The starting design was a 90-residue minibinder whose β-sheet lay against a Nudix hydrolase domain-containing protein from Bacillales. All structures and outcomes described here were computed, and none was verified by experiment.

Target sequence: MEKVFGEKVPGLDYLKRTGVYAVIFHQEKDKILTVRNKTGHYFLPGGGMEENESHVECLEREMMEETGYDVSIRTYIGNAMCYFFSRKGEPFLGEGHFYLVELNEQMLEPLEDDHVPVWMDRKDAKSLLVHEHHYWAIEEAWKKSASDNE

Starting binder sequence: MVEFNDIDRRRKYDLFFVRFEEKDGRYIATVYAAFRPRDGKKTKVYMVRYDLSSLLSDLDDEELEREGREFAEDFKRQLGTDNVDLAVRP

In silico complex, binder last:
């Protein structure tokens, strides 16, 4: 079932953007990997799809760009939508596809501080992440992980 | 022999990473080419994937490691760079 977040303003034409994002737990599963941008805002690792990319290709590329880690793409968590406005006031409908992901080795050191990897306490994710559908994805991933322990 | 014609040699890359792997009976080399834009924007990575399954078959782990190293050395030679890291995954 698709989940929709944010408020749609009636009468606006929203531009749809599709992105792919990773939920990555620390080995004790109390922390999740995020990235912090230049303005101090937190997101799940990932980003917008480029032409001719599969979801897996997009996420592999984005993880290398943002963290320098090679990754293993595991379970598809699902998709969710979020209405938001850009800094220029443009109305967007963001479609996020979310995957459970494991880090392999770090193969490149990030060369730039505009996407800083940060291990965030899962308890802080709701208040610190910019987008509500990113938090939704963490919750869904956690539910799947908890049920697998039974 | 692999020809690396899909990589735009006019662009100056800061470093390369090669993942050389066997997965489901296929031999795949994935090349990440990274550069940092001069204006301080985030690192950009270009990804190119080479399916080598027509050239390679039935490699054991030692042979896979050797082939991955040979791929990386050939890549360095053709691109004129030493800034290449390699990971081999049996």
């Amino acid at each position: 079932m698709e989940k929709v977040f944010g408020e749609k303003v009636p009468g606006l034409d929203y531009l749809k953007r599709t992105g792919v994002y990773a939920v990555i737990f620390h080995q004790e599963k109390d922390k999740i990997l995020t990235v912090r941008n230049k303005t101090g805002h937190y997101f799940l690792p990932g980003g917008g799809m480029e032409e001719n990319e599969s979801h897996v290709e997009c996420l592999e590329r984005e993880m290398m760009e943002e963290t320098g880690y090679d990754v293993s793409i595991r379970t598809y968590i699902g998709n969710a939508m979020c209405y938001f406005f850009s800094r220029k006031g443009e109305p967007f409908l963001g479609e996020g596809h979310f995957y459970l992901v494991e880090l392999n080795e770090q193969m490149l050191e990030p060369l730039e501080d505009d996407h800083v990897p940060v291990w965030m306490d899962r308890k802080d994710a709701k208040s610190l992440l910019v987008h509500e559908h990113h938090y939704w994805a963490i919750e869904e991933a956690w539910k799947k992980s908890a049920s697998d322990n039974e | 022999m692999v020809e690396f014609n899909d990589i735009d040699r006019r662009r100056k890359y800061d470093l390369f990473f090669v993942r050389f792997e066997e997965k489901d009976g296929r031999y795949i080399a994935t090349v990440y080419a990274a550069f940092r834009p001069r204006d301080g924007k985030k690192t950009k990575v270009y990804m190119v994937r080479y399916d080598l399954s027509s050239l390679l078959s039935d490699l054991d782990d030692e042979e896979l490691e050797r082939e991955g190293r040979e791929f990386a050395e050939d890549f360095k030679r053709q691109l004129g760079t030493d800034n290449v890291d390699l990971a081999v995954r049996p």

Along an acidic target helix, binder Tyr32 rested on Met64, Val45 on Met64 and Glu65, and Met47 on Glu57 and Glu60. Binder Arg49 formed a salt bridge with Glu60, and Lys42 with Glu62, Glu65 and Glu66. Binder Leu15, Phe17, Arg36 and Ala87 covered the target loop bearing Met107, Leu108 and Leu111, while Arg19 and Arg89 paired with target Asp70.

Upon Y32F in binder strand 2, the complex was predicted to form far more readily. The ring kept its contact with target Met64 and added Glu60, while binder Phe17 reached target Asp70, Lys42 packed against Asp114, and Met47 met Arg61. Removing the hydroxyl may have avoided the cost of burying a polar group. The change was carried forward.

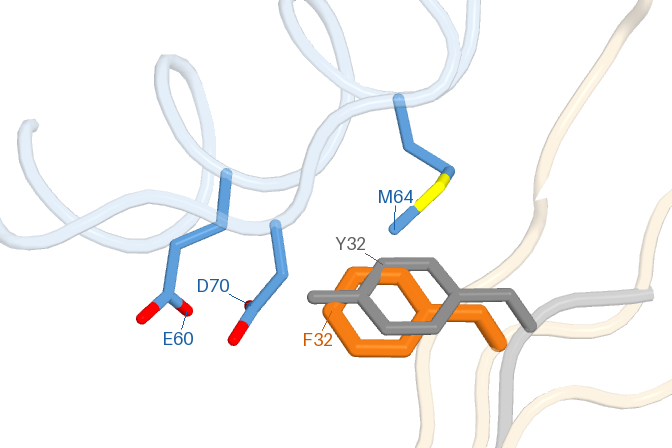
Y32F, with the old side chain in gray, the new one in orange, and target Glu60, Met64 and Asp70 in blue. Only one of the repeated predictions is pictured each time, with dashes for its possible hydrogen bonds; the text goes by what most predictions agree on, which may be fewer bonds.

The D85R variant was predicted to bind about as well as the best design so far. On strand 4, Asp85 had only grazed target Met107, whereas the longer arginine lay against it. Binder Arg49 gained a salt bridge to target Glu57, but Lys42 lost its hold on target Asp114, possibly an even trade. The change was not kept.

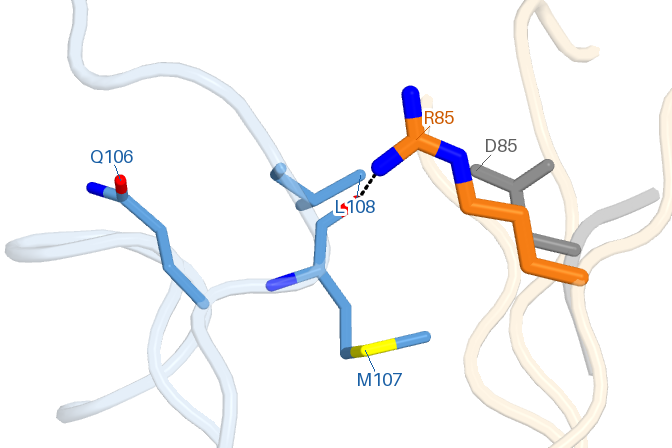
D85R beside target Gln106, Met107 and Leu108.

R36K/A87G in the binder was expected to lower affinity for the target. In its loop, Lys36 preserved the contact with target Leu111 and added a hydrogen bond to the Glu112 backbone, while Gly87 lost alanine's marginal contact with target Glu105. Binder Lys42 released target Asp114, and Lys44 paired with target Glu50 but approached the like-charged Arg61. Glycine may also have loosened strand 4, although neither change was isolated.

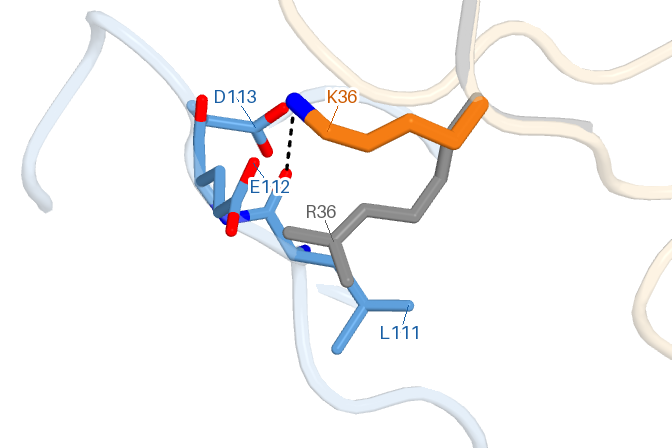
R36K beside target Leu111, Glu112 and Asp113.

For T43G/D85R, the computed verdict was neutral. Binder loop position 43 only skimmed the target as either threonine or glycine, and Arg85 again lay on target Met107. Binder Lys42 lost its salt bridges to target Glu62 and Glu65 and its hydrogen bond to Asp114. The contacts did not explain why these losses cost so little. Neither change was retained.

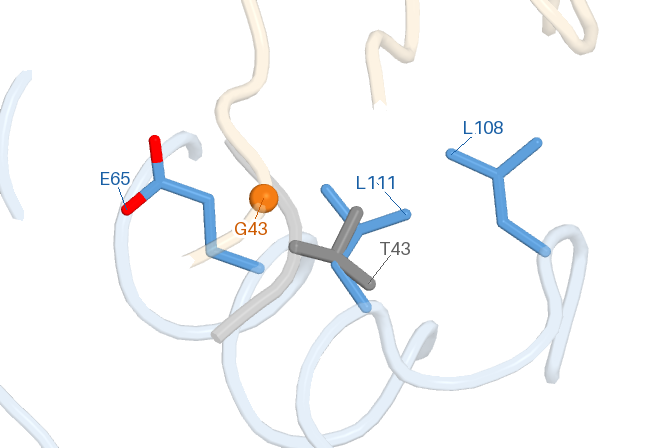
T43G beside target Glu65, Leu108 and Leu111.

With T43P/R49S, the binder was predicted to engage the target less readily. Proline settled on target Leu108, which threonine had only brushed, but Ser49 on strand 3 gave up the salt bridge to target Glu60. Binder Lys44 paired with target Glu65, and Lys42 left Asp114. Removing a positive charge beside the acidic helix was a plausible cause, though the proline may have contributed.

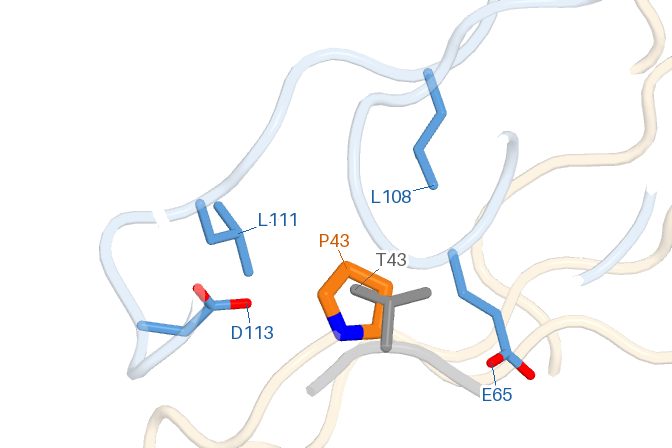
T43P beside target Glu65, Leu108, Leu111 and Asp113.

Upon R19E/A34E, the modelled complex formed far less readily, and the binder could not be placed reliably. Arg19 on strand 1 had bridged target Glu60 and Asp70, and Ala34 on strand 2 had sat at the edge of target Leu108. The added carboxylates probably met repulsion from this acidic surface.

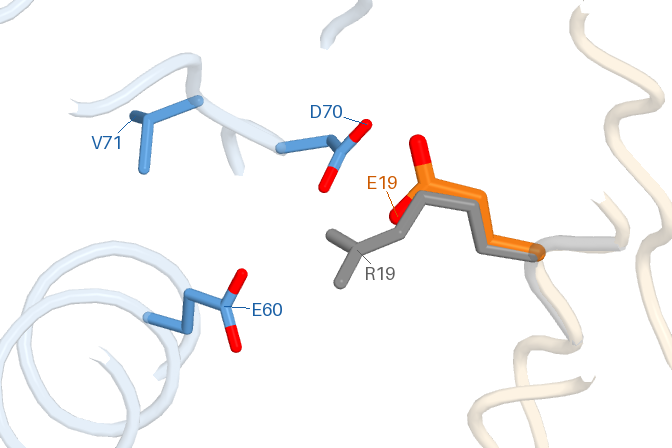
R19E laid onto the earlier design's pose, with target Glu60, Asp70 and Val71.

The V45N variant was predicted to bind far worse and yielded no dependable pose. Val45 on strand 3 had packed against target Met64 and Glu65 and made a backbone hydrogen bond to the latter. Asparagine is polar and favors strands less than valine does, so it may have disturbed both the packing and the backbone geometry.

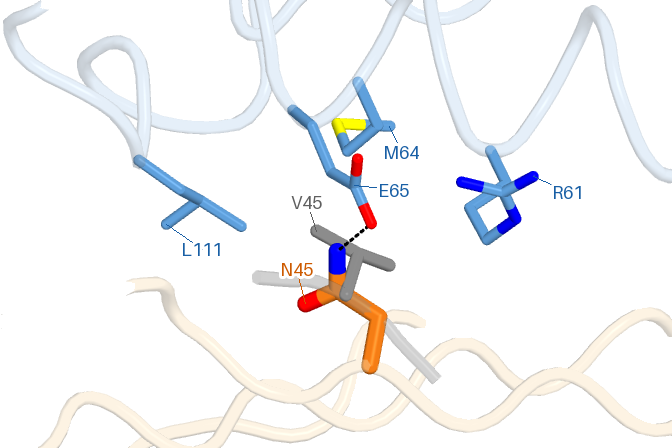
V45N beside target Arg61, Met64, Glu65 and Leu111.

M47L in the binder was expected to leave affinity intact. Methionine on strand 3 had spanned target Glu57, Glu60 and Arg61, whereas the shorter, branched leucine reached only Glu57. The wider contact therefore seemed dispensable. The best design so far kept Met47.

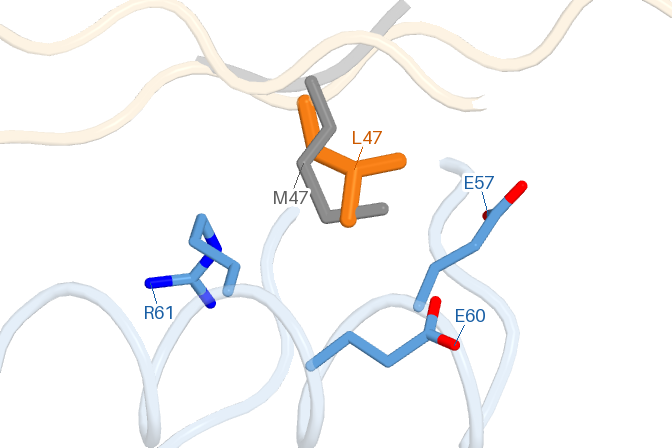
M47L beside target Glu57, Glu60 and Arg61.

For F17P/R19V, the verdict was a predicted gain. On strand 1, Phe17 had touched target Met64, Asp70 and Met107, while proline lay against the nonpolar Met64, Met107 and Leu108. Val19 exchanged arginine's salt bridges for packing on target Asp70 and Met107. Binder Lys44 also paired with target Glu50 and Glu65, despite nearing Arg61. Proline often disrupts strands, but here the smaller side chains may have allowed a closer fit. Neither could be credited alone, and both were carried forward with Y32F.

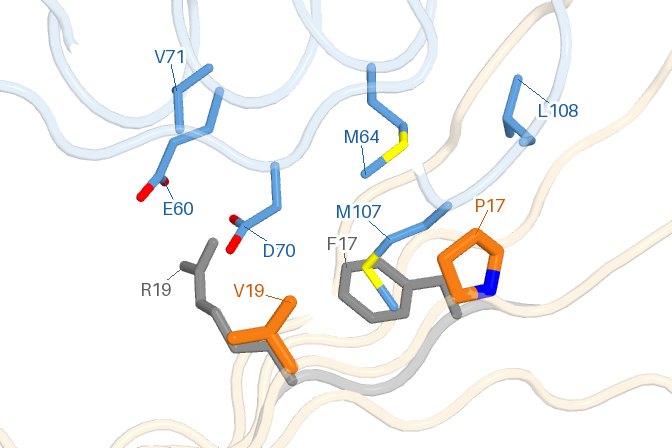
F17P/R19V among target Glu60, Met64, Asp70, Val71, Met107 and Leu108.

With K44D/R89A, the binder was expected to engage the target far less readily, and its placement became uncertain. Lys44 on strand 3 had formed salt bridges with target Glu50 and Glu65, and Arg89 on strand 4 with target Asp70 and Glu105. Reversing one charge and deleting the other probably weakened attraction to both acidic patches.

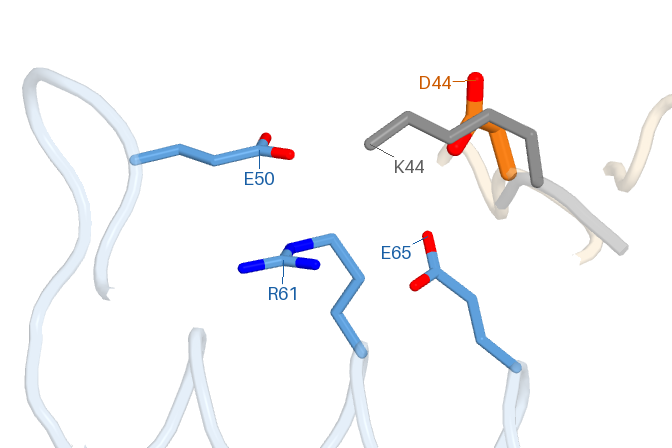
K44D laid onto the earlier design's pose, with target Glu50, Arg61 and Glu65.

Upon F35Q, the complex was predicted to form far less readily, with no trustworthy arrangement of the chains. Phe35 on binder strand 2 had made no lasting contact with the target, so the interface offered no explanation. The ring may instead have supported the binder's own fold.

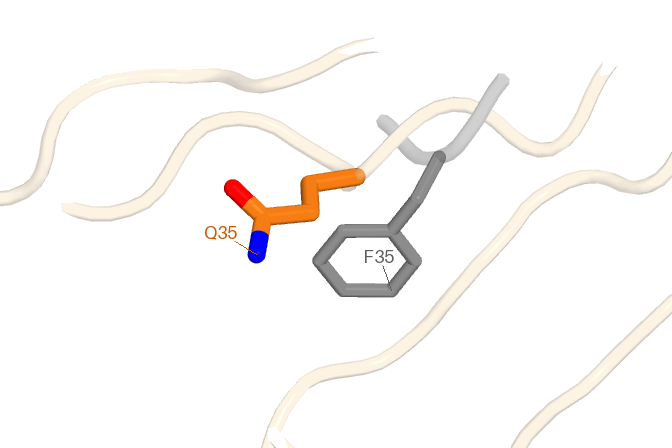
F35Q, with no target residue near enough to be drawn.

The F32L variant was predicted to bind far worse and could not be positioned with confidence. Binder Phe32 had lain across target Glu60 and Met64. Since leucine is also nonpolar, hydrophobicity alone seemed insufficient. Together with Y32F, this suggested a preference for a broad, flat ring without a hydroxyl.

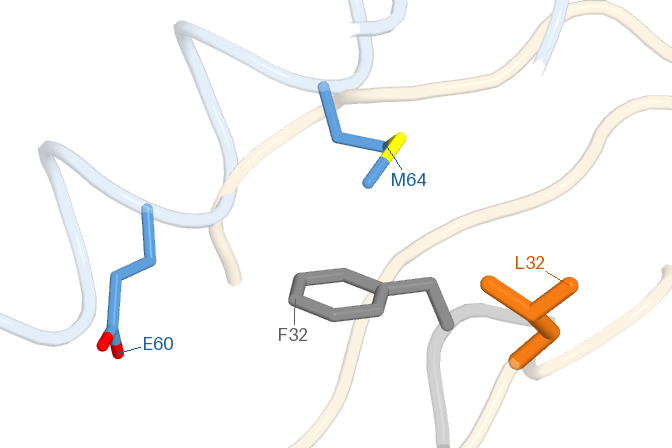
F32L laid onto the earlier design's pose, with target Glu60 and Met64.

R89Y in the binder was expected to lower affinity sharply. Arginine had bridged target Asp70 and Glu105 and rested on Asn104, whereas tyrosine merely grazed Met107. Binder Met47 also lost contact with target Arg61. This single change pointed to the value of a long, positive side chain between those carboxylates.

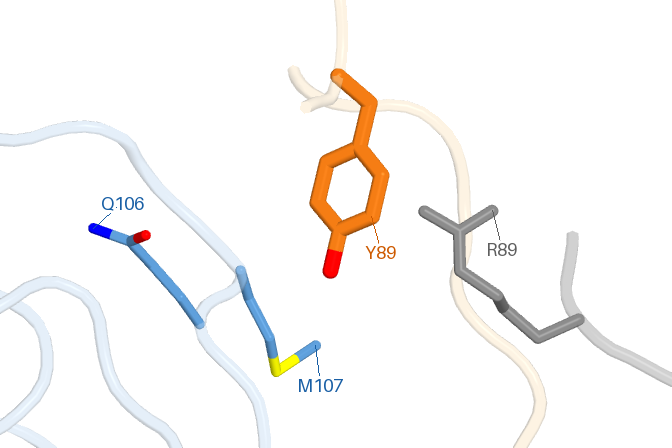
R89Y with the old binder laid onto the new pose, beside target Gln106 and Met107.

For A87L/R89Y, the computed verdict was a large loss. The binder shifted on the target: Leu87 lacked alanine's contact with target Met107, and Tyr89, without arginine's salt bridges, only brushed the target's Arg87. Because R89Y had been very damaging alone, the effect of the bulkier leucine remained unclear.

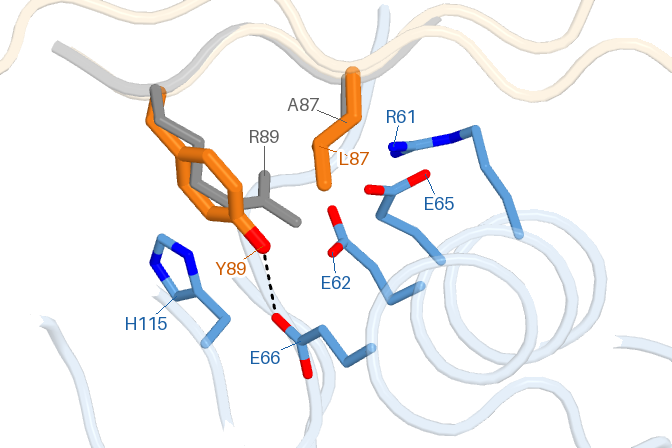
A87L/R89Y with the old binder laid onto the new pose, showing target Arg61, Glu62, Glu65, Glu66 and His115.

With G40H/R49Y, the binder was predicted to engage the target far less readily, and no reliable pose emerged. Gly40 had sat in a loop just within reach of target Glu112, and Arg49 had paired with target Glu60. As in T43P/R49S, losing that charge may have mattered, but histidine could also have strained a loop suited to glycine.

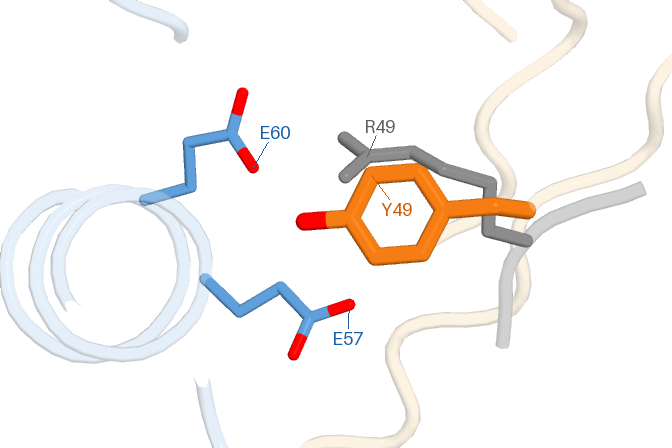
R49Y laid onto the earlier design's pose, with target Glu57 and Glu60.

Upon P17S/F32L, the modelled complex formed far less readily and its geometry was uncertain. Binder Pro17 had contacted target Met64, Met107 and Leu108, and Phe32 had covered Glu60 and Met64. Serine would seem a poor match for that nonpolar patch, but F32L alone was enough to cause a large loss.

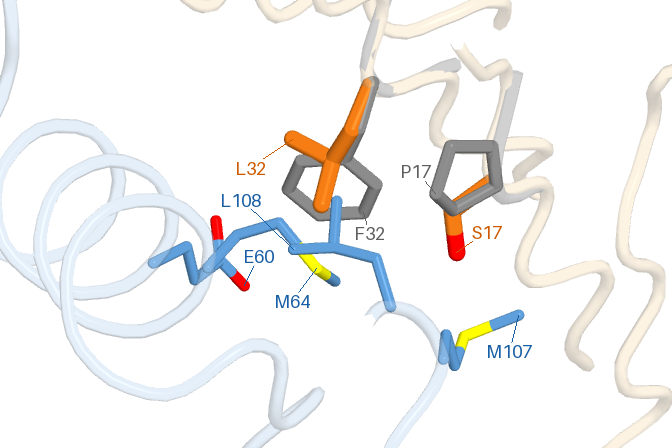
P17S/F32L laid onto the earlier design's pose, with target Glu60, Met64, Met107 and Leu108.

The V19R/K42R variant was predicted to bind far worse, without a credible placement. Val19 had packed against target Asp70 and Met107, and Lys42 had sat among target Glu62, Glu65, Glu66 and His115. Arg42 kept the charge, but its broader tip may not have fitted. Alternatively, Arg19, tolerated earlier beside Phe17, may not have suited the design containing Pro17.

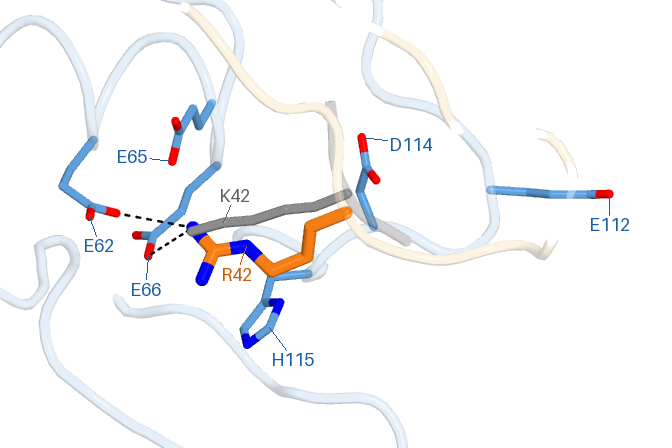
K42R among target Glu62, Glu65, Glu66, Glu112, Asp114 and His115.

D85R, made in the binder now carrying F17P/R19V, was expected to raise affinity. Where aspartate had scarcely reached target Met107, arginine packed against it, formed a salt bridge with Glu105 and hydrogen-bonded to the Gln106 backbone. The same change had earlier been neutral and lacked these polar contacts, so the altered strand 1 may have brought them within reach. It was retained.

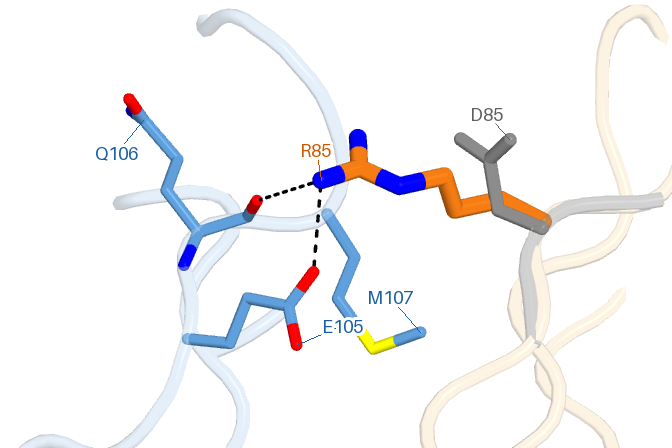
D85R beside target Glu105, Gln106 and Met107.

The best design overall carried F17P/R19V/Y32F/D85R. It was predicted to bind far better than the starting design, with a confidently modelled interface.

Final binder sequence: MVEFNDIDRRRKYDLFPVVFEEKDGRYIATVFAAFRPRDGKKTKVYMVRYDLSSLLSDLDDEELEREGREFAEDFKRQLGTDNVRLAVRP

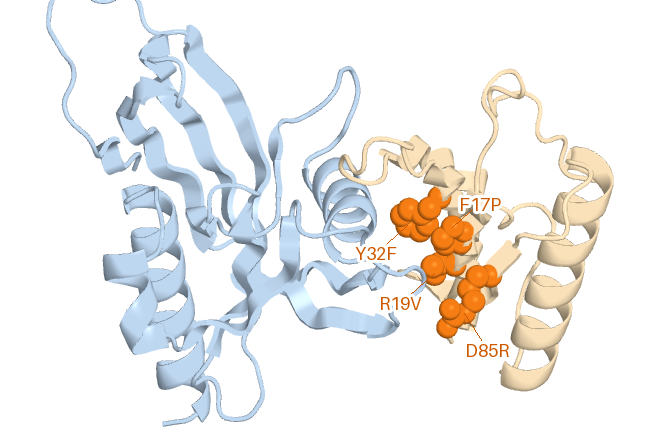
The final complex, with the target in pale blue, the binder in pale orange, and side chains that differ from the start as orange spheres.

Taken together, the predictions favored a binder with a nonpolar center surrounded by positive charges. At the center, binder Phe32 and Val45 covered target Met64, while the compact Pro17/Val19 pair, Leu15 and Ala87 covered target Met107 and Leu108. Around it, binder Lys42 faced target Glu62, Glu65 and Glu66, Arg49 faced Glu60, and Arg89 bridged Asp70 and Glu105. Of these charges, only Arg89 was tested alone. Binder Arg85 helped when it could reach target Glu105 and Gln106, and position 47 accepted methionine or leucine.

The predictions disfavored tyrosine or leucine at binder position 32, asparagine at 45, tyrosine at 89, and glutamine in place of Phe35, even though that ring lay outside the interface. Paired changes further argued against removing Arg49 or turning acidic side chains toward this already acidic surface.